# Nanobody design against a Geomicrobium DUF3219 protein

A glutamate on a β-strand, with a histidine and a methionine two residues to either side, marks the site on this target, a DUF3219 domain-containing protein from Geomicrobium. The binder was a 115-residue nanobody (VHH). All structures and binding effects described here were inferred by computation, and none was observed experimentally.

Target sequence: MIHIKLDDNHIEAMDWAEDDQSIHFTFQVHSNDYHAVTTLLYRQRFLVTIPDQNRSFNGSIINYSTSITNLYEPDQVGTFSLTLQKEGDVHEA

Starting nanobody: QVQLQESGGGLVQAGGSLRLSCAASGSIVSRSTMTWYRQAPGKQREWVATMLLDGRTLYASSVEGRFTLSRDNAKNTVYLQMNSLKPEDTAVYYCNLSRFLDEYWGQGTQVTVSS

Computed backbone of the complex, before any changes:
Amino acid sequence: MIHIKLDDNHIEAMDWAEDDQSIHFTFQVHSNDYHAVTTLLYRQRFLVTIPDQNRSFNGSIINYSTSITNLYEPDQVGTFSLTLQKEGDVHEA
Amino acid sequence: QVQLQESGGGLVQAGGSLRLSCAASGSIVSRSTMTWYRQAPGKQREWVATMLLDGRTLYASSVEGRFTLSRDNAKNTVYLQMNSLKPEDTAVYYCNLSRFLDEYWGQGTQVTVSS
Repeated sequence: MIHIKLDDNHIEAMDWAEDDQSIHFTFQVHSNDYHAVTTLLYRQRFLVTIPDQNRSFNGSIINYSTSITNLYEPDQVGTFSLTLQKEGDVHEA
Repeated sequence: QVQLQESGGGLVQAGGSLRLSCAASGSIVSRSTMTWYRQAPGKQREWVATMLLDGRTLYASSVEGRFTLSRDNAKNTVYLQMNSLKPEDTAVYYCNLSRFLDEYWGQGTQVTVSS
């Protein structure tokens, strides 16, 4: 688990994978917060901050997906999967 | 204005047990990811354990089998039961309650394990 921020939004990230070009992670969202998540994803670009590693970088969405299905139950928990392309480093391969 | 208060830290001999509590001042525990972190002097803060929104628990390999998370939603409190404590478990332990737009940290509780 890694604590990160996308702009001012706090995420406990699971399944973290990172290379020179991109990051990938998953996080859980309660259904009460789905609107806030989709609103954030509409921005397309974020300052990614990893406080415990003292680093930050800009990232833009390559893709995302969610485990939420057409369930009729209230108080659902979904998993979002997010892949961001790193920006700001001019020394890409 | 949610506030978190950790408690239950202290001095214990190696092999001993402690139970940490993280009490929230609001009805947030049932809809938040709860994570314990710890930080020893001169080291980076490290992840210890997380209770996910769906109730699954995840543990760092260094504590798996020795530490157990639980929660009491009626009391807005999360617990970390720490058994078979080792000197390397010595740290300030912080609880974190996180929703997508909201994050709350406690002030930390000291755990000291003597050999």

Residues are numbered sequentially along each chain, without an antibody numbering scheme. In the starting model, CDR1 met the target's Glu12 and His30, and CDR2 lay against its Met1, Met14 and the strand from Gln28 to His30. CDR3 ran alongside the target's His10 and reached Asp33 and Val37. Each variant was made from the running best and compared with it.

Variant 1. When T35V+F100Y was introduced, the predicted verdict for binding was impairment. In CDR1, Val35 sat more closely against the target's Glu12 than threonine had. In CDR3, Tyr100 kept contact with the target's Asp33, Ala36 and Val37, but lost Asn9, Ile11, Phe27, Leu40 and the backbone hydrogen bond with His10. A hydroxyl may suit this largely hydrophobic patch poorly, although neither mutation was tested alone.

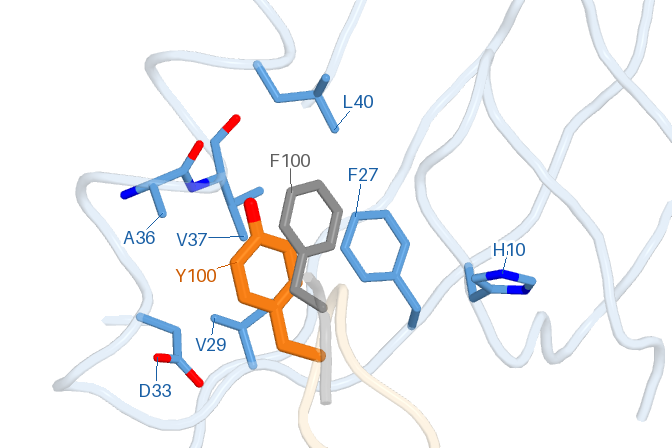
F100Y near the target's His10, Phe27, Asp33 and Val37, with the old side chain in gray, the new one in orange and target residues in blue. The close-ups each come from a single predicted structure, whose polar contacts are dashed; the text counts only contacts that most of the models share.

Variant 2. R31Y: essentially no change in predicted binding. Tyrosine rested against the target's His30 as the CDR1 arginine had, suggesting that this contact did not need a positive charge. Arg31 stayed.

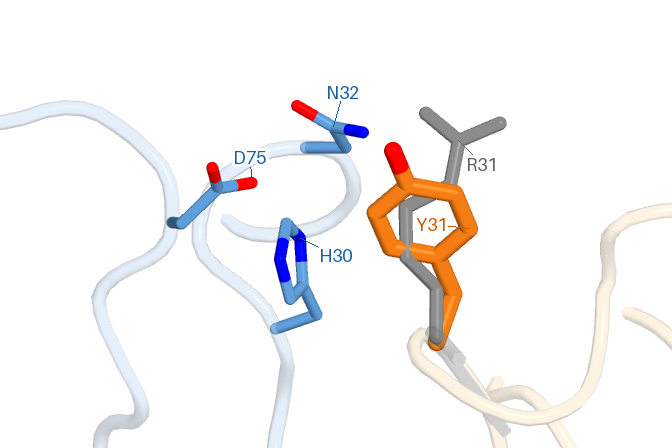
R31Y beside the target's His30, Asn32 and Asp75.

Variant 3. The D54N+L58S variant was built from the running best, and was predicted to be much the weaker binder. In CDR2, Asp54 had made two hydrogen bonds to the target's Gln28, one through the backbone, while Leu58 had only grazed Met1 and Met14. The variant could not be placed reliably on the target. Asparagine may be a poorer partner for the Gln28 amide, but the mutations' effects could not be separated.

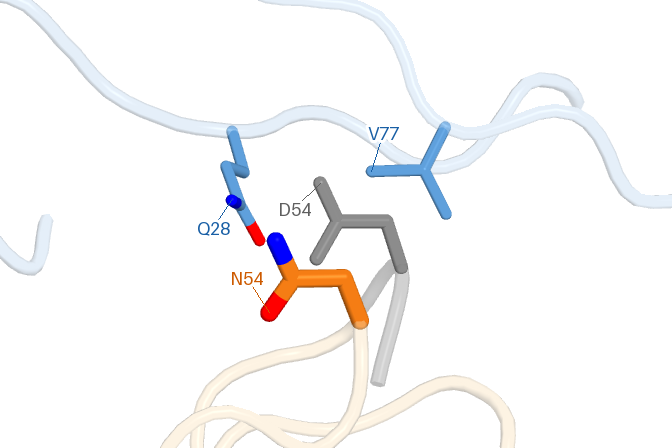
D54N with the target's Gln28 and Val77.

Variant 4. Binding was modelled for R56I, which hurt it. Arg56 of CDR2 had only brushed the target's Gln28, and isoleucine made no consistent contact. Such a small difference in contacts did not explain the loss.

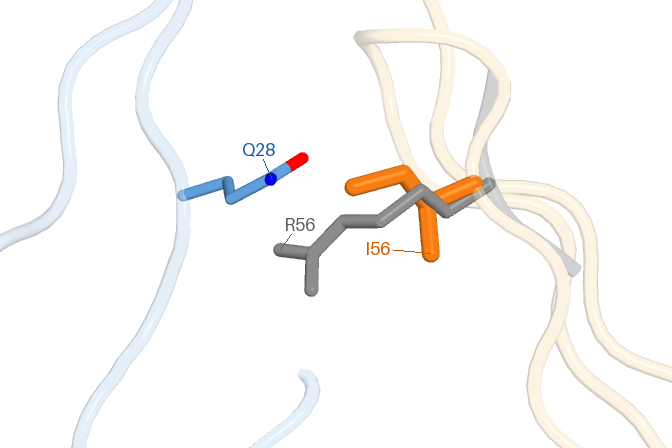
R56I near the target's Gln28.

Variant 5. When L58I was introduced, the predicted verdict was no real change. Isoleucine settled against the target's Met1, which leucine had scarcely reached. This extra hydrophobic contact apparently added little, and Leu58 stayed.

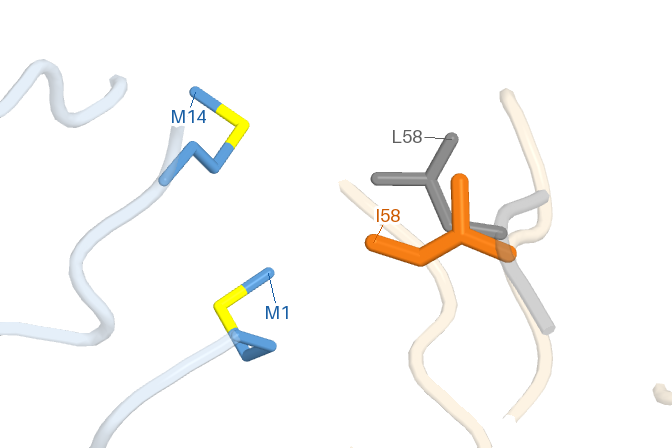
L58I beside the target's Met1 and Met14.

Variant 6. T33K: a far worse binder in the prediction. Thr33 of CDR1 had lain against the target's Glu12, and with lysine no dependable complex emerged. Although its charge complements glutamate, lysine was probably too long for the space.

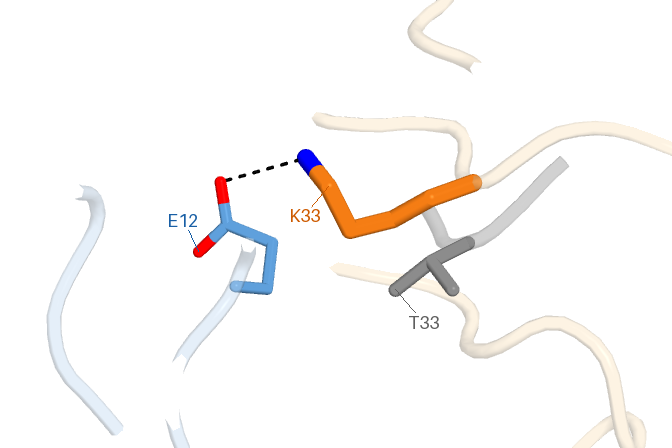
T33K next to the target's Glu12.

Variant 7. The D54F variant, also built on the starting design, was computed to be the weaker binder by a wide margin. No convincing binding mode was found. Phenylalanine cannot reproduce aspartate's side-chain hydrogen bond to the target's Gln28, and its ring may also have crowded the site.

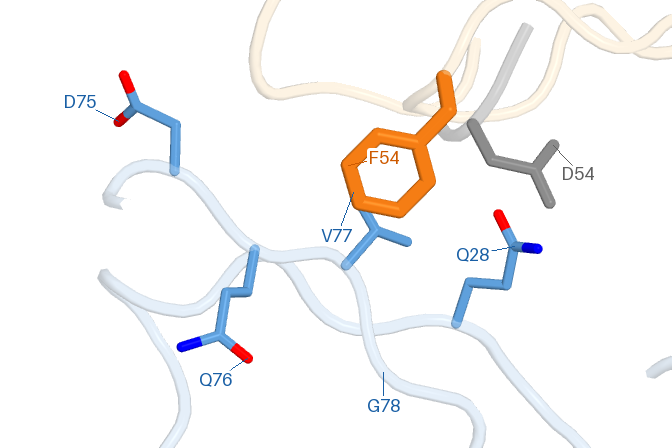
D54F laid onto the earlier design's pose, with the target's Gln28 and Asp75 to Gly78.

Variant 8. Binding was evaluated for T35K+E103S, which was predicted to hurt it severely. Thr35 had been at the fringe of the target's Glu12, while Glu103 of CDR3 had touched and hydrogen-bonded to both His3 and His10. The variant's position on the target was uncertain. Crowding by lysine, serine's short reach toward the histidines, or both could have been responsible.

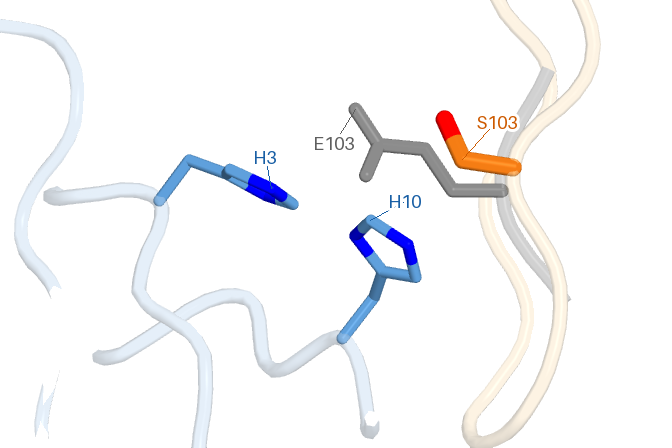
E103S with the target's His3 and His10.

Variant 9. When L52Y+E103Y was introduced, the predicted verdict was a large improvement. In CDR2, Leu52 had touched the target's Met14 and Gln28, whereas Tyr52 lay against Glu12 and Met14 and hydrogen-bonded to the backbone of Glu12 and Ala13. Tyr103 kept contact with the target's His10 but gave up glutamate's hydrogen bonds, and the binder's Tyr37 lost its bond to Glu12. Tyr52's combination of ring and hydroxyl plausibly suited the strand, though this pair alone could not assign credit. Both mutations entered the running best.

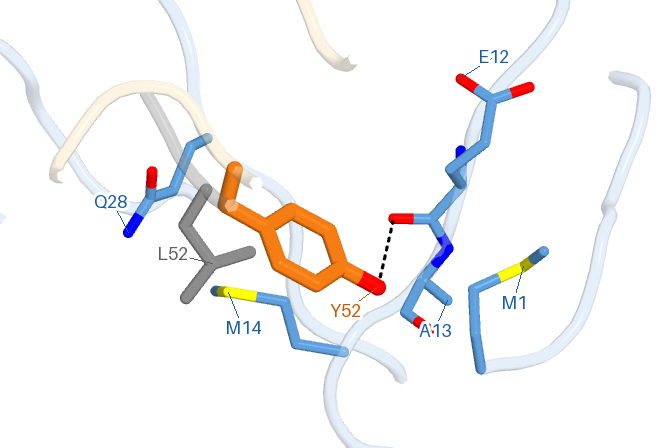
L52Y among the target's Met1, Glu12, Ala13, Met14 and Gln28.

Variant 10. T33N: a better binder, as modelled. Asparagine lay against the target's Glu12 just as threonine had. Elsewhere, the binder's Tyr52 gained contact with Met1 but lost its bond to the Glu12 backbone, and Phe100 shifted toward Val29 and Asp33, away from Leu40. A compact amide may fit beside the glutamate where lysine did not, but the contacts gave no clear cause. Asn33 was carried forward.

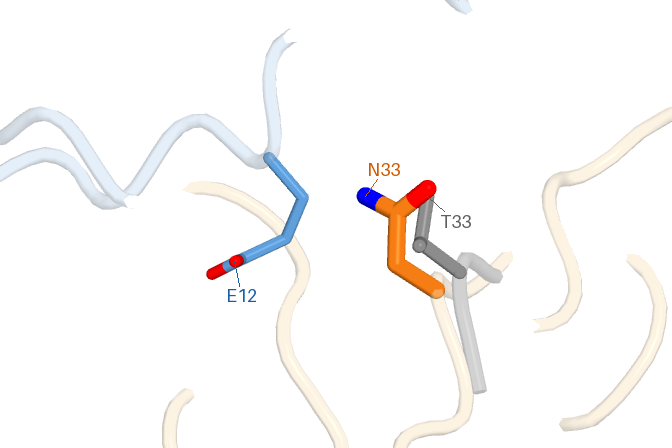
T33N next to the target's Glu12.

Variant 11. The L58R variant was built from the new running best and was predicted to be the weaker binder. Arginine traded leucine's contact with the target's Met1 for a hydrogen bond to the Met14 backbone and a salt bridge with Asp15. Meanwhile, the binder's Phe100 left Phe27, Val29 and Asp33 for Asn9, Ala36 and Leu40. The salt bridge apparently did not make up for these changes.

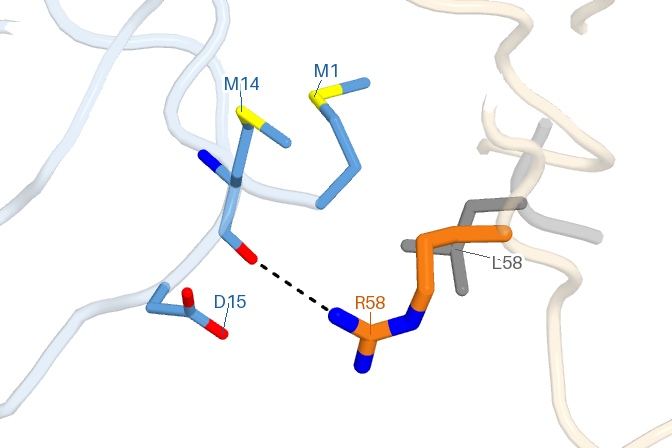
L58R with the target's Met1, Met14 and Asp15.

Variant 12. Binding was computed for L53H, which hurt it badly. Leu53 of CDR2 had nestled among the target's Gln28, Val29, His30 and Val77, with a backbone hydrogen bond to Gln28. Histidine gave no trustworthy pose, perhaps because a flat, polar ring could not fill a niche suited to a branched aliphatic group.

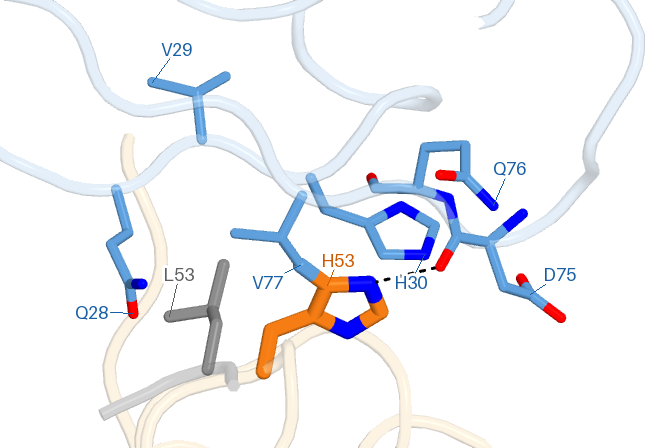
L53H among the target's Gln28, Val29, His30 and Val77.

Variant 13. When the reversion Y52L was introduced, the predicted verdict was severe impairment. Leucine touched the target's Met1, Met14 and Gln28, but lost tyrosine's contact with Glu12 and its hydrogen bond to the Ala13 backbone. The binder's Asn33 also lost contact with Glu12, and Ser98 lost its hydrogen bond to it. With Tyr103 still present, this showed that Tyr52 mattered in its own right.

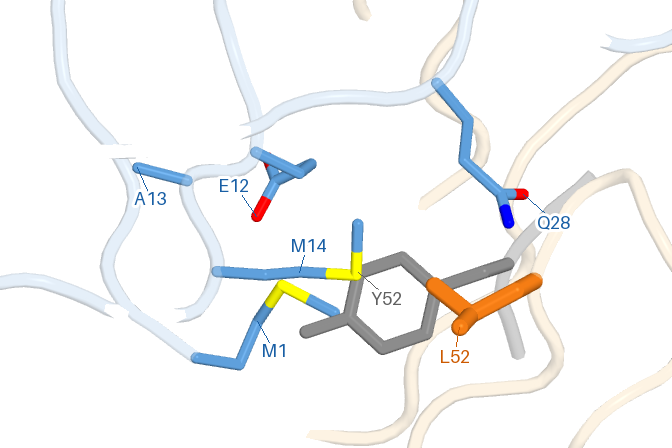
Y52L with the target's Met1, Glu12, Ala13, Met14 and Gln28.

Variant 14. Y52I: a worse predicted binder, though less drastically so. Isoleucine touched the same three target residues as leucine and likewise missed Glu12 and Ala13. Hydrophobic contact with the methionines thus seemed insufficient without tyrosine's reach to the strand.

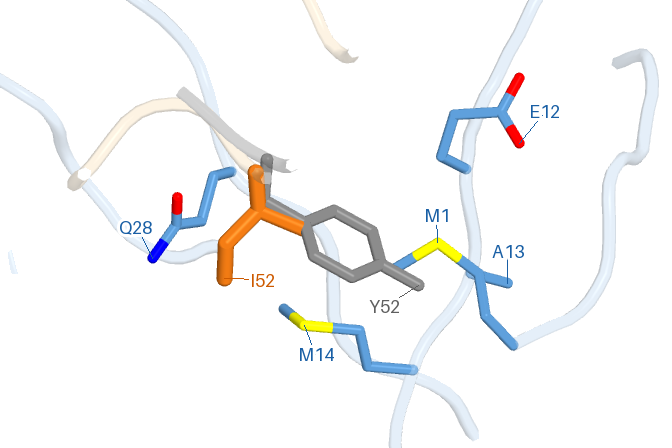
Y52I with the target's Met1, Glu12, Ala13, Met14 and Gln28.

Variant 15. The L58Q variant was built from the running best, and came out of the modelling as the stronger binder. Where leucine had simply rested on the target's Met1, glutamine hydrogen-bonded to the backbones of both Met1 and Met14. This bridge, which neither isoleucine nor arginine had formed, probably explained the gain. It came despite the binder's Tyr52 losing its bond to Ala13. Gln58 joined the running best.

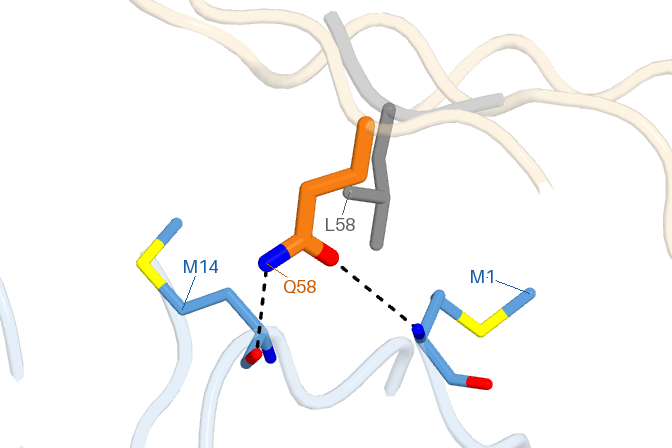
L58Q beside the target's Met1 and Met14.

Variant 16. Binding was evaluated for F100L, which in the prediction neither helped nor hurt. Leucine lost the target's Phe27 and Val29, but kept Asp33, Val37 and the backbone hydrogen bond with His10 that variant 1 had lacked. A nonpolar side chain that preserved this backbone pairing seemed to be enough. Phe100 stayed.

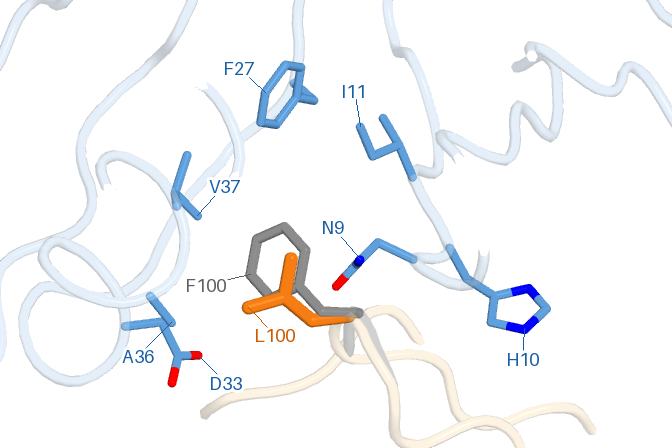
F100L near the target's His10, Phe27, Asp33 and Val37.

Variant 17. When S98I was introduced, the predicted verdict was a large impairment. Ser98 of CDR3 had hydrogen-bonded to the target's Glu12, whereas isoleucine only pressed against Glu12 and His10. The binder's Asn33 and Thr35 formed new hydrogen bonds to the glutamate, but Tyr52 lost contact with it. A bulky nonpolar group probably disturbed the fit around the carboxylate.

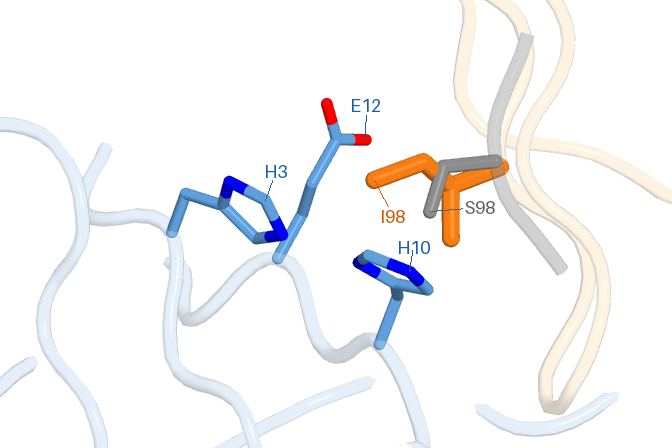
S98I with the target's His3, His10 and Glu12.

Variant 18. Y52L+Y103D: a much worse binder by prediction. Leu52 kept the target's Met1 and Met14 but lost Glu12. Asp103 touched only His10, whereas Tyr103 had by then lain against both histidines and hydrogen-bonded to His3. The binder's Gln58 also lost both its bonds to the target backbone. Since Y52L had been very damaging alone, the share due to Asp103 remained unknown.

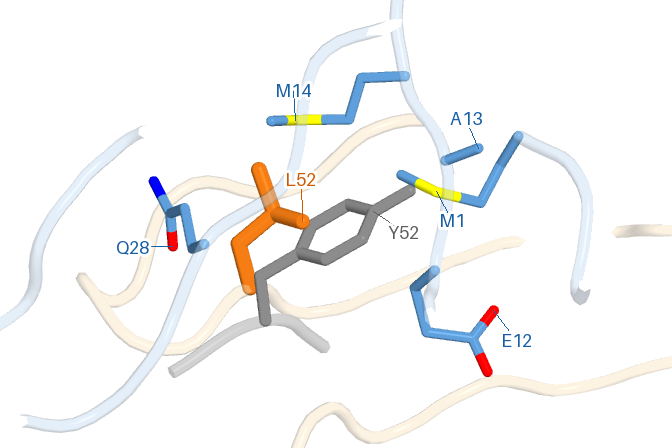
Y52L shown with the target's Met1, Glu12, Ala13, Met14 and Gln28.

The best design overall was variant 15, which carried T33N+L52Y+L58Q+E103Y. It was predicted to bind far better than the starting nanobody, and its interface was modelled with confidence.

Final nanobody: QVQLQESGGGLVQAGGSLRLSCAASGSIVSRSNMTWYRQAPGKQREWVATMYLDGRTQYASSVEGRFTLSRDNAKNTVYLQMNSLKPEDTAVYYCNLSRFLDYYWGQGTQVTVSS

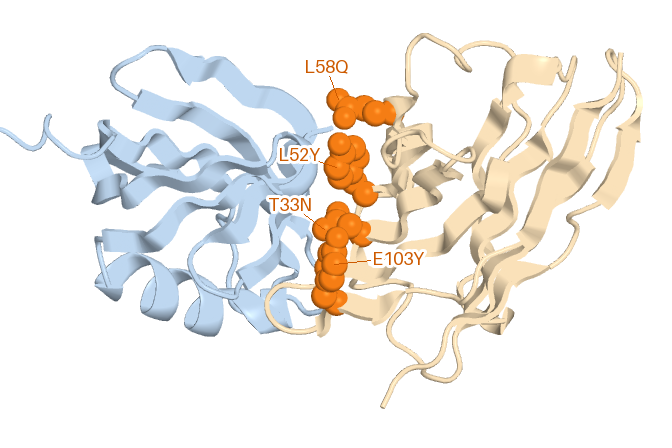
The whole final complex, with the target in pale blue, the binder in pale orange and the side chains that differ from the start as orange spheres.

Around the target's Glu12, the predictions favored compact polar side chains: asparagine at binder position 33 and serine at 98. They favored tyrosine at 52, spanning Met1, Glu12 and Met14, and glutamine at 58, bridging the backbones of the two methionines. At the target's Gln28, the preferred binder residues were Leu53 for shape and Asp54 for hydrogen bonding. Position 100 accepted phenylalanine or leucine against Asp33 and Val37, with its backbone paired to His10. Tyr103 covered the target's His3 and His10, although its own contribution was never isolated. The binder's Arg45 and Arg99 formed salt bridges with the target's Asp52 and Asp33, respectively, but were never varied.

The predictions argued against lysine at binder position 33, isoleucine at 56 or 98, leucine or isoleucine at 52, histidine at 53, phenylalanine at 54 and arginine at 58. Adding a positive charge opposite the target's acidic residues did not help in any variant that tried it, and the models instead favored neutral side chains of the right size and reach.